The binder covered a patch of the GrpE protein from Eubacteriales made up mostly of β-strands, where methionine, valine, leucine and phenylalanine side chains lay alongside a few charged groups. All structures and outcomes described here were computed, and none rests on a binding measurement.

The target sequence was: MKWRHDYMAEKKVEDLEMDLNEEELEESEVNEDKEFEELDKSEEENEVEELISTLKDENEKLNNEMEALKDRLLRTTGEYDNYRKRTDREKEGLYASACEDVLKEILPVLDNLERAILAKGDIEDLKKGVDMTLKQFKDSFKNLGVEEISTENGFDPNLHDAVMHVEDSQYGEKEVVEVFLKGYKKGDKIIRHSMVKVAN

The starting design, a minibinder of 72 residues, was: GAEVTLRVDPEEISEEELRERVERMVERARPGERVRVVFRLPDGSEVILPARVRDGEEYINKALTLLFRLKR

This is the structural model for those sequences.
């Protein structure tokens, strides 16, 4: 048994198995008492030694559980850190891939503009080349899921910026009269609001 | 925030001059100050470009687009 008394006890909150066993004293002076074991003393000494031994066993078990928990915490923390680093690299890779996809849709448009500048012809030929290139931009936006923001349903402050207001009975309430700069969106995300003139 | 306003007559300013003035105002703006461009029309009315930009190039593009449309 050996004790150490004080936090005894294992049975949780009601433990009193008692005075059992260890102290540090436990290791050194026992040999001198072997010759004089009396029945009563022997029984009390055995009960104290059993208590000390039980407390030592419980203490060792708790320490082992604590070390196991610490090891699991360290592994979990390391796994989280590795997951976080991997996720950060994946985000960078997704960004790079998204940029590549956009640039691949835009590069043919740049090539067409360079051909238009180098082509020989008059101003009407150049305008025609520019018009074809604008159409190609529109097609590229469509392939990327980018849409022009509609103004046909009137002014919407979530979609449009009103930079000019007029009162004109020829137009309805909050009607978009003119689009100064086209807005664009991709799905629910506004890339750029339309700049508009609003009546009434 | 405080706003610093640039008022211009679209008939009297070139695109290059507008870009330079807006760039200078954005560069000199204090933290928390916003730059705003206002075009004064001949009838005394004003066209106001509100600031919604995350960087100065987008705002300058909007200002130049308005200048182009208002000169016609």
């Amino acid at each position: 048994m050996k004790w150490r008394h004080d936090y005894m006890a294992e049975k949780k909150v009601e433990d009193l198995e008692m005075d059992l066993n260890e102290e540090e004293l436990e290791e050194s002076e026992v040999n001198e008492d072997k010759e004089f074991e009396e029945l009563d003393k022997s029984e009390e000494e055995n009960e104290v030694e059993e208590l000390i031994s039980t407390l030592k066993d419980e203490n060792e078990k708790l320490n082992n559980e604590m070390e196991a928990l610490k090891d699991r915490l360290l592994r979990t923390t390391g796994e989280y850190d590795n997951y976080r680093k991997r996720t950060d690299r994946e985000k960078e890779g997704l960004y790079a891939s998204a940029c590549e996809d956009v640039l691949k849709e835009i590069l043919p448009v740049l090539d067409n503009l360079e051909r238009a500048i180098l082509a020989k012809g008059d101003i009407e030929d150049l305008k025609k080349g520019v018009d074809m290139t604008l159409k190609q931009f529109k097609d590229s936006f469509k392939n990327l899921g980018v849409e022009e923001i509609s103004t046909e349903n009137g002014f919407d402050p979530n979609l449009h910026d009103a930079v000019m207001h007029v009162e004109d009975s020829q137009y309805g309430e909050k009607e978009v009269v003119e689009v100064f700069l086209k807005g664009y969106k991709k799905g629910d995300k506004i890339i750029r609001h339309s700049m508009v003139k609003v009546a009434n | 925030g405080a706003e610093v306003t640039l008022r211009v007559d679209p008939e009297e300013i070139s695109e290059e001059e507008l870009r330079e003035r807006v760039e200078r105002m954005v560069e000199r703006a204090r933290p928390g100050e916003r730059v705003r461009v206002v075009f004064r029309l001949p009838d005394g009315s004003e066209v106001i470009l509100p600031a919604r930009v995350r960087d100065g190039e987008e705002y300058i593009n909007k200002a130049l687009t308005l200048l182009f449309r208002l000169k016609r």

Two parts of the binder met this surface. On its third strand, Val47 rested against the target's Val163 and Met164, while Arg52 formed a salt bridge with the target's Asp161 and a hydrogen bond to its His193. On the binder's second helix, Lys62, Thr65 and Leu66 covered a nonpolar patch formed by the target's Phe180, Leu181 and Met195. Further along that helix, Arg69 paired with the target's Glu178, hydrogen-bonded to the backbone of its Val179 and Phe180, and lay against the Phe180 side chain. Below, residues numbered up to 72 are the binder's and higher numbers are the target's. Each design was made from the baseline, the best design up to that point, and compared with it.

Leu66Val left predicted binding about the same. Leucine had sat against the target's Phe180 and Met195, which the shorter valine only grazed, and Arg69 lost its hydrogen bond to the Phe180 backbone. The binder's Leu49 came into contact with Met195, which may have made up the difference. The starting design remained the baseline.

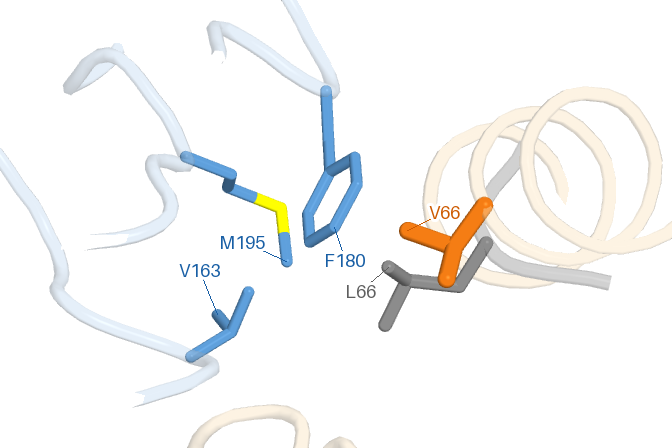
Leu66Val is shown with the old side chain in gray, the new one in orange, and the target's Val163, Phe180 and Met195 in blue. Each close-up shows one of several predicted models, with close polar atoms joined by dashes; the text counts only contacts that most of the models share.

Ile48Glu, Leu66Arg and Arg69Pro together made a far poorer predicted binder, which could not be placed reliably on the target. Arginine at 66 would put a charge against Phe180 and Met195, while proline at 69 would remove the bonds to Glu178 and the target backbone and could distort the helix. Ile48 had only brushed Val163, but the loss could not be assigned to any one edit.

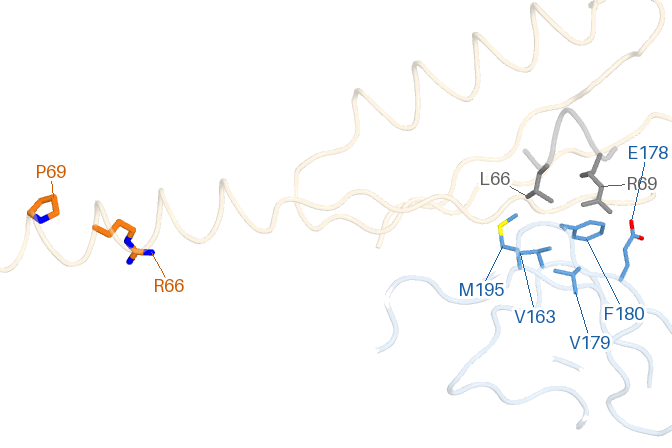
Leu66Arg and Arg69Pro are overlaid on the earlier pose, beside the target's Val163, Glu178, Val179, Phe180 and Met195.

Thr65Val was computed to be favorable. Threonine had contacted the target's Leu181, and valine kept that contact while also reaching Met195. The two side chains have nearly the same shape, so the gain probably came from replacing a hydroxyl with a methyl group between nonpolar neighbors, where a hydroxyl would find no good partner. This design became the baseline.

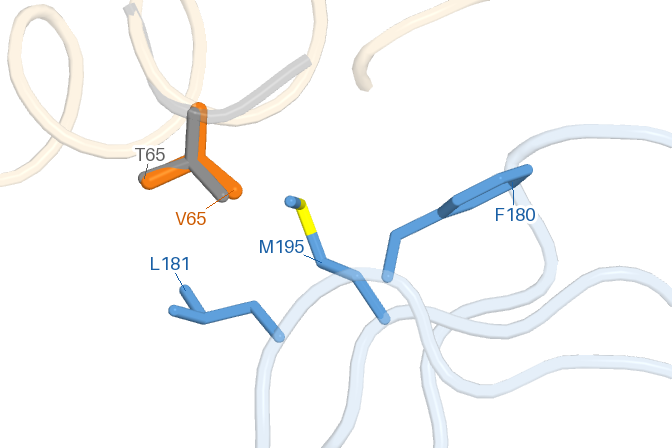
Thr65Val is shown with the target's Phe180, Leu181 and Met195.

With Arg52Glu, the modelled interaction was essentially unchanged, and the edit was not kept. The salt bridge to the target's Asp161 disappeared, and glutamate found no lasting partner. Lys62 also left Leu181, and Arg69 lost its bond to the Phe180 backbone. That even a charge reversal was tolerated suggested that the bridge contributed little, as is common for ion pairs that compete with water.

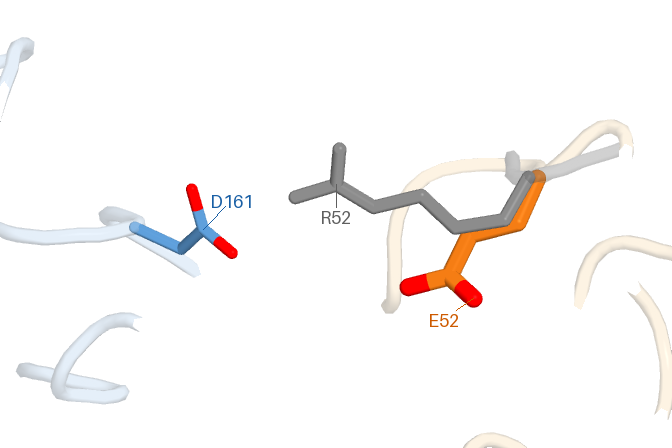
Arg52Glu appears beside the target's Asp161.

Leu66Tyr made predicted binding much weaker. Leucine had fitted among the target's Val163, Phe180 and Met195, whereas the tyrosine design had no dependable position on the target. The likely reason was that this nonpolar site could not accommodate a large, rigid ring tipped with a hydroxyl. Leucine stayed.

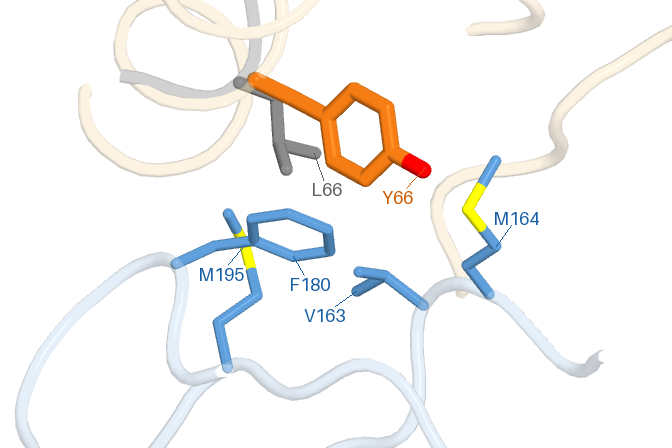
Leu66Tyr is drawn with the target's Val163, Met164, Phe180 and Met195.

Ile48Val was computed to be neutral, so the baseline stood. Both residues formed the same main-chain hydrogen bond with the backbone of the target's Val163. That bond does not involve the side chain, and both residues are β-branched and well suited to a strand, which probably explained the tolerance.

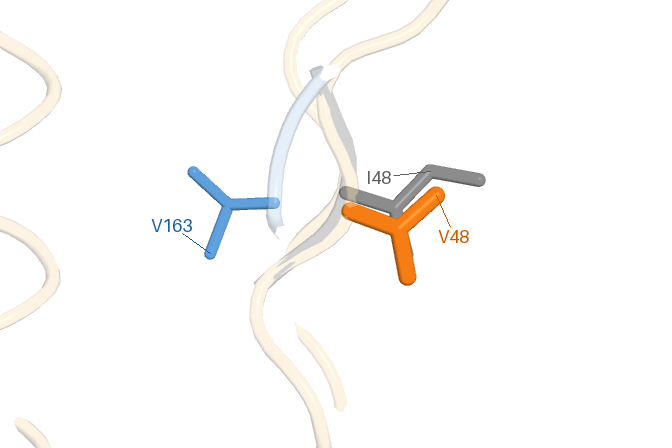
Ile48Val is shown next to the target's Val163.

Combining Leu41Phe, Pro50Leu and Lys62Asn gave a poorer predicted binder. Lysine had lain along the target's Leu181, Arg192 and Met195, while asparagine only skimmed Leu181 and Met195. Positions 41 and 50 also lost their faint contacts with Met164 and Val163, respectively. Losing the long hydrocarbon stem of lysine was a plausible cause, although that edit was not tested alone.

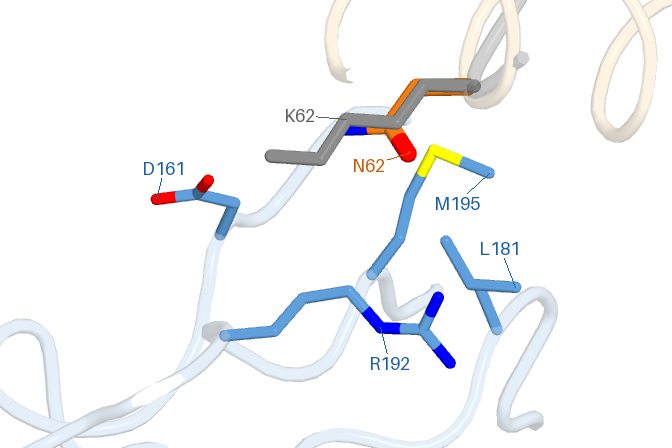
Lys62Asn is shown with the target's Asp161, Leu181, Arg192 and Met195.

After Glu46Ile, Glu58Leu and Arg69Gln, the modelled interaction became far weaker, and no trustworthy arrangement of the complex emerged. Glu46 had made only glancing contact with the target's Val163, and Glu58 with its Arg192. Glutamine could not replace the salt bridge from Arg69 to Glu178, and leucine at 58 removed a negative charge near Arg192, but the share of each edit remained unknown.

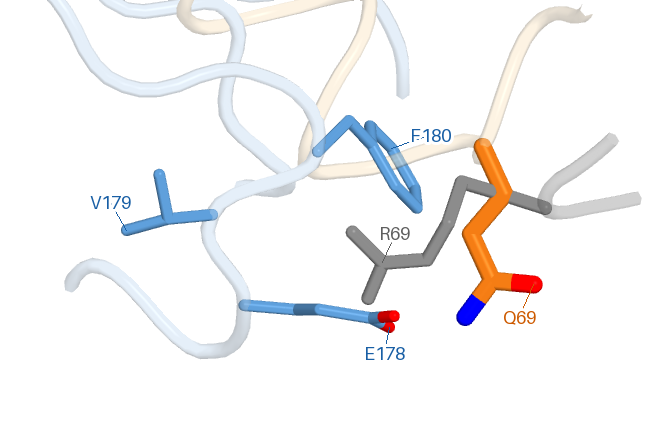
Arg69Gln is overlaid on the earlier pose, with the target's Glu178, Val179 and Phe180.

Arg69Ile made no real difference to predicted binding and was not carried forward. Isoleucine stayed against the target's Phe180 but gave up the salt bridge and backbone hydrogen bonds. Elsewhere, Val47 and Ile48 lost their hold on Val163, and Leu66 left Phe180. In exchange, Arg52 reached the target's His193 and the backbone of Pro157, and Lys62 paired with Asp161. The polar network of Arg69 thus seemed replaceable, perhaps because other contacts compensated.

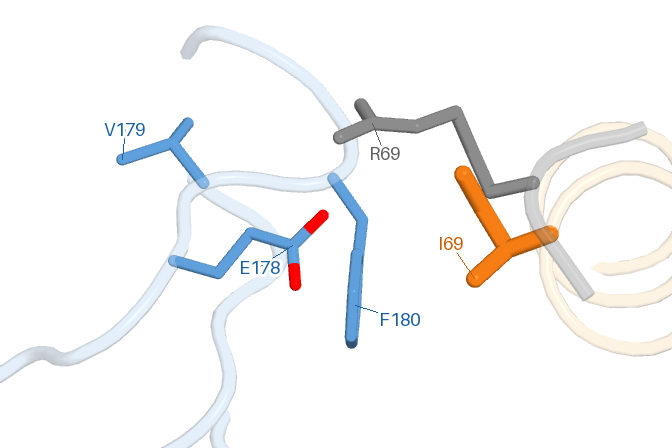
Arg69Ile appears with the target's Glu178, Val179 and Phe180.

The Glu46Arg design was about as good a predicted binder as the baseline, which was retained. Glutamate had scarcely reached the target's Val163, and arginine was just as loosely associated with Val163 and Met164. Such a peripheral position apparently accepted either charge.

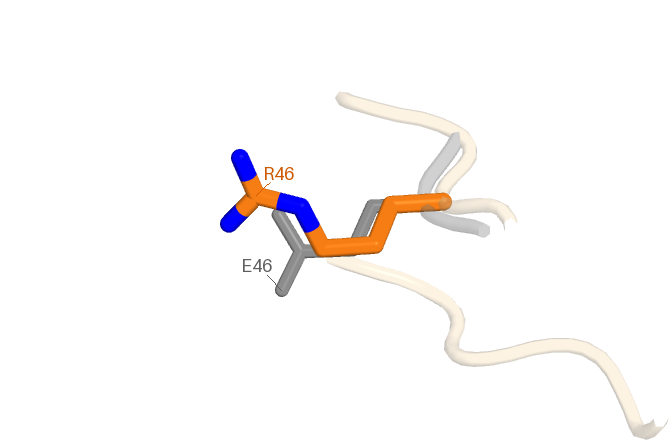
Glu46Arg is shown with no target residue near enough to be drawn.

Leu41Phe, Ile48Gln and Leu66Glu were together computed to be highly unfavorable. The design had no reliable binding position, so its new contacts could not be read. Leu41 had been at the fringe of the target's Met164, and Ile48 had bonded to Val163 through its backbone. Burying a carboxylate where Leu66 had met Val163, Phe180 and Met195 seemed the likeliest cost, though the combination could not establish this.

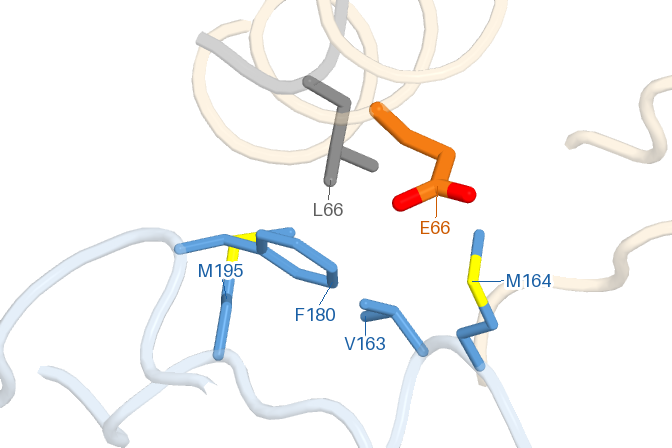
Leu66Glu is drawn with the target's Val163, Met164, Phe180 and Met195.

With Arg69Tyr, predicted binding held roughly steady, and the baseline did not change. Like isoleucine, tyrosine kept the contact with the target's Phe180 and lost the polar bonds of arginine. The binder's Arg72 took over the pairing with Glu178, Lys62 paired with Asp161, and Arg52 met His193, while the backbone bond from Ile48 to Val163 was lost. Other charged residues again appeared to compensate.

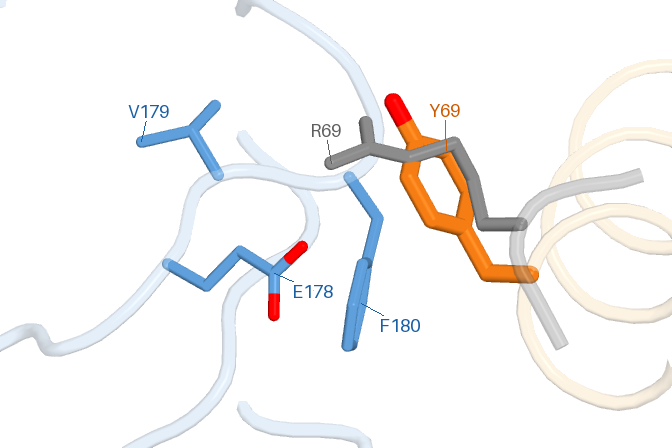
Arg69Tyr is shown beside the target's Glu178, Val179 and Phe180.

Val65Phe, Leu66Met and Arg69Ser weakened the modelled interaction. Phenylalanine at 65 touched the target's Leu181 but no longer Met195, and methionine at 66 kept Phe180 and Met195 but lost Val163. Serine at 69 retained only the contact with Phe180. Although Leu49 gained a contact with Met195, the helix face probably fitted less well overall, with no single edit shown to be responsible.

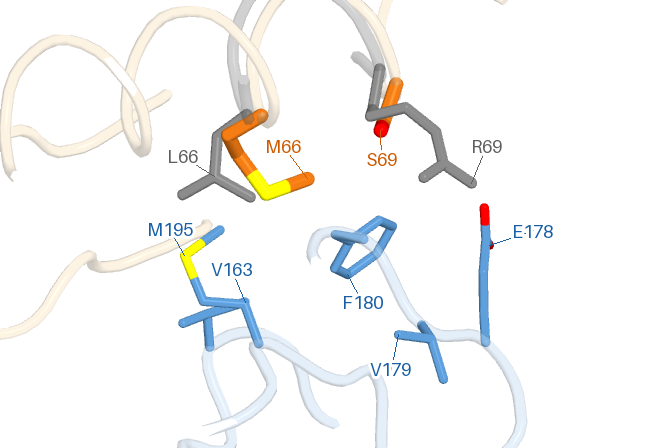
Leu66Met and Arg69Ser appear with the target's Val163, Glu178, Val179, Phe180 and Met195.

Val47Ala made predicted binding stronger. Valine had contacted the target's Val163 and Met164, and alanine kept only Met164. The salt bridge from Arg52 to Asp161 and the contact of Lys62 with Met195 were also lost, so the contacts did not explain the gain. One possibility was that a smaller side chain let the strand settle more comfortably against the target. The edit joined Thr65Val in the baseline.

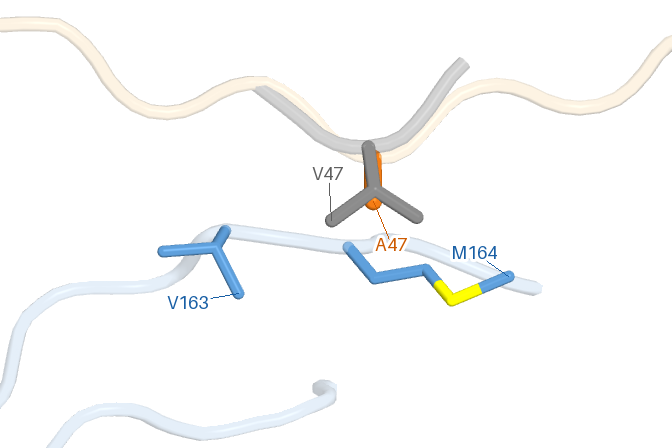
Val47Ala is shown with the target's Val163 and Met164.

The design with Ser45Phe, Glu58Asp and Arg69Tyr was a poorer predicted binder. Phenylalanine at 45 lost the light contact that serine had made with the target's Met164, while aspartate at 58 stayed at the edge of Arg192. Tyrosine again kept only Phe180, with Arg72 pairing with Glu178, and Lys62 and Val65 picked up contacts with Met195. Because Arg69Tyr had been neutral on the previous baseline, the other two edits were the more likely causes.

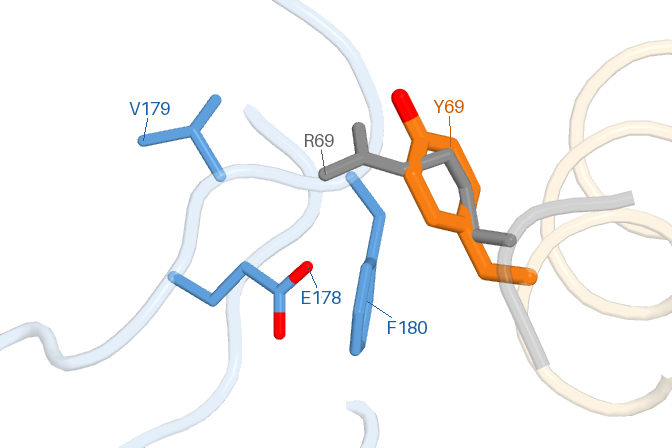
Arg69Tyr is drawn with the target's Glu178, Val179 and Phe180.

With Ser45Glu, Ile48Val and Pro50Ser, the modelled interaction grew stronger, and all three edits entered the baseline. Glutamate at 45 lay against the target's Met164, which serine had hardly reached. Val48 kept the backbone bond to Val163, and position 50 made no persistent contact before or after. Since Ile48Val alone had been neutral earlier, the longer side chain at 45 was a reasonable explanation, but removing a proline from the strand could also have helped.

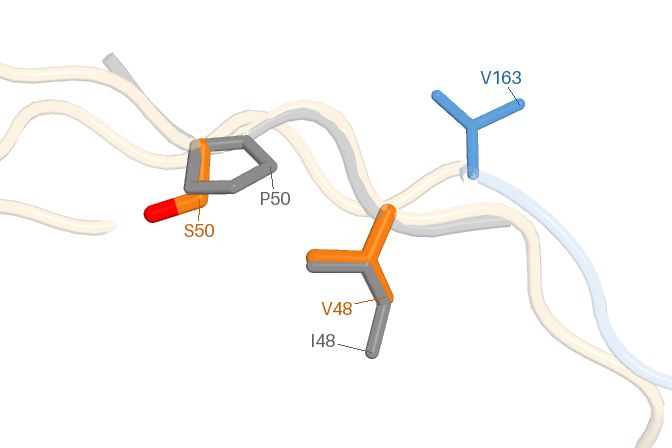
Ile48Val and Pro50Ser are shown with the target's Val163.

Glu46Arg, Gly56Val and Asn61Ser together left predicted binding much as it was and were not adopted. Position 46 still only grazed the target's Val163 and Met164, position 56 had no stable contact either way, and serine at 61 lost a marginal contact with Arg192. All three seemed too peripheral to matter much.

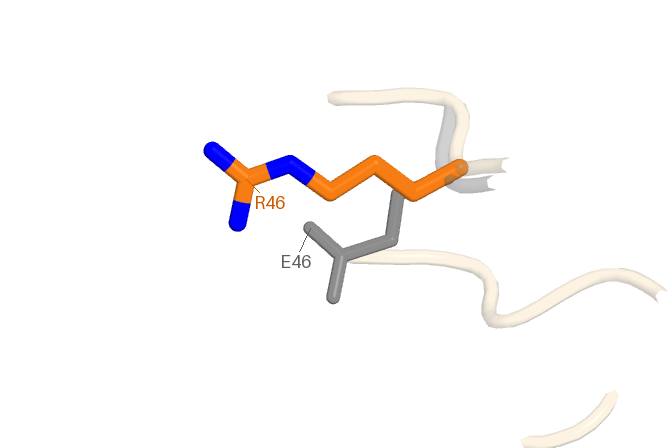
Glu46Arg appears alone, as no target residue is close enough to be drawn.

The best design overall carried Ser45Glu, Val47Ala, Ile48Val, Pro50Ser and Thr65Val. It was a far better predicted binder than the starting design, and its interface was modelled with confidence.

Its sequence was: GAEVTLRVDPEEISEEELRERVERMVERARPGERVRVVFRLPDGEEAVLSARVRDGEEYINKALVLLFRLKR

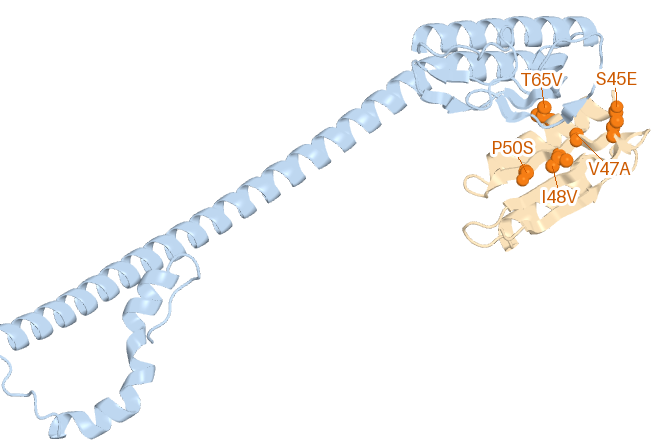
The whole final complex is shown with the target in pale blue, the binder in pale orange, and the side chains that differ from the start as orange spheres.

Against this target, the predictions favored a binder helix with moderately sized aliphatic side chains. Valine was preferred to threonine at 65, against the target's Leu181. Leucine suited position 66, among Val163, Phe180 and Met195, and valine was tolerated there. At 69, arginine bonded to Glu178 and the target backbone, but isoleucine and tyrosine, which also lay against Phe180, did about as well. On the binder's strands, the predictions favored a small alanine at 47, joined around the target's Met164 by Leu41 and Glu45, and accepted either isoleucine or valine at 48, where the backbone bonded to Val163. The sign of the charge at 46 and 52 mattered little.

The clearest thing to avoid was tyrosine at 66. Charged residues at 66, proline at 69, phenylalanine at 41, 45 or 65, and a short polar replacement for Lys62 were also suspect, although each was computed to be unfavorable only in combination with other edits.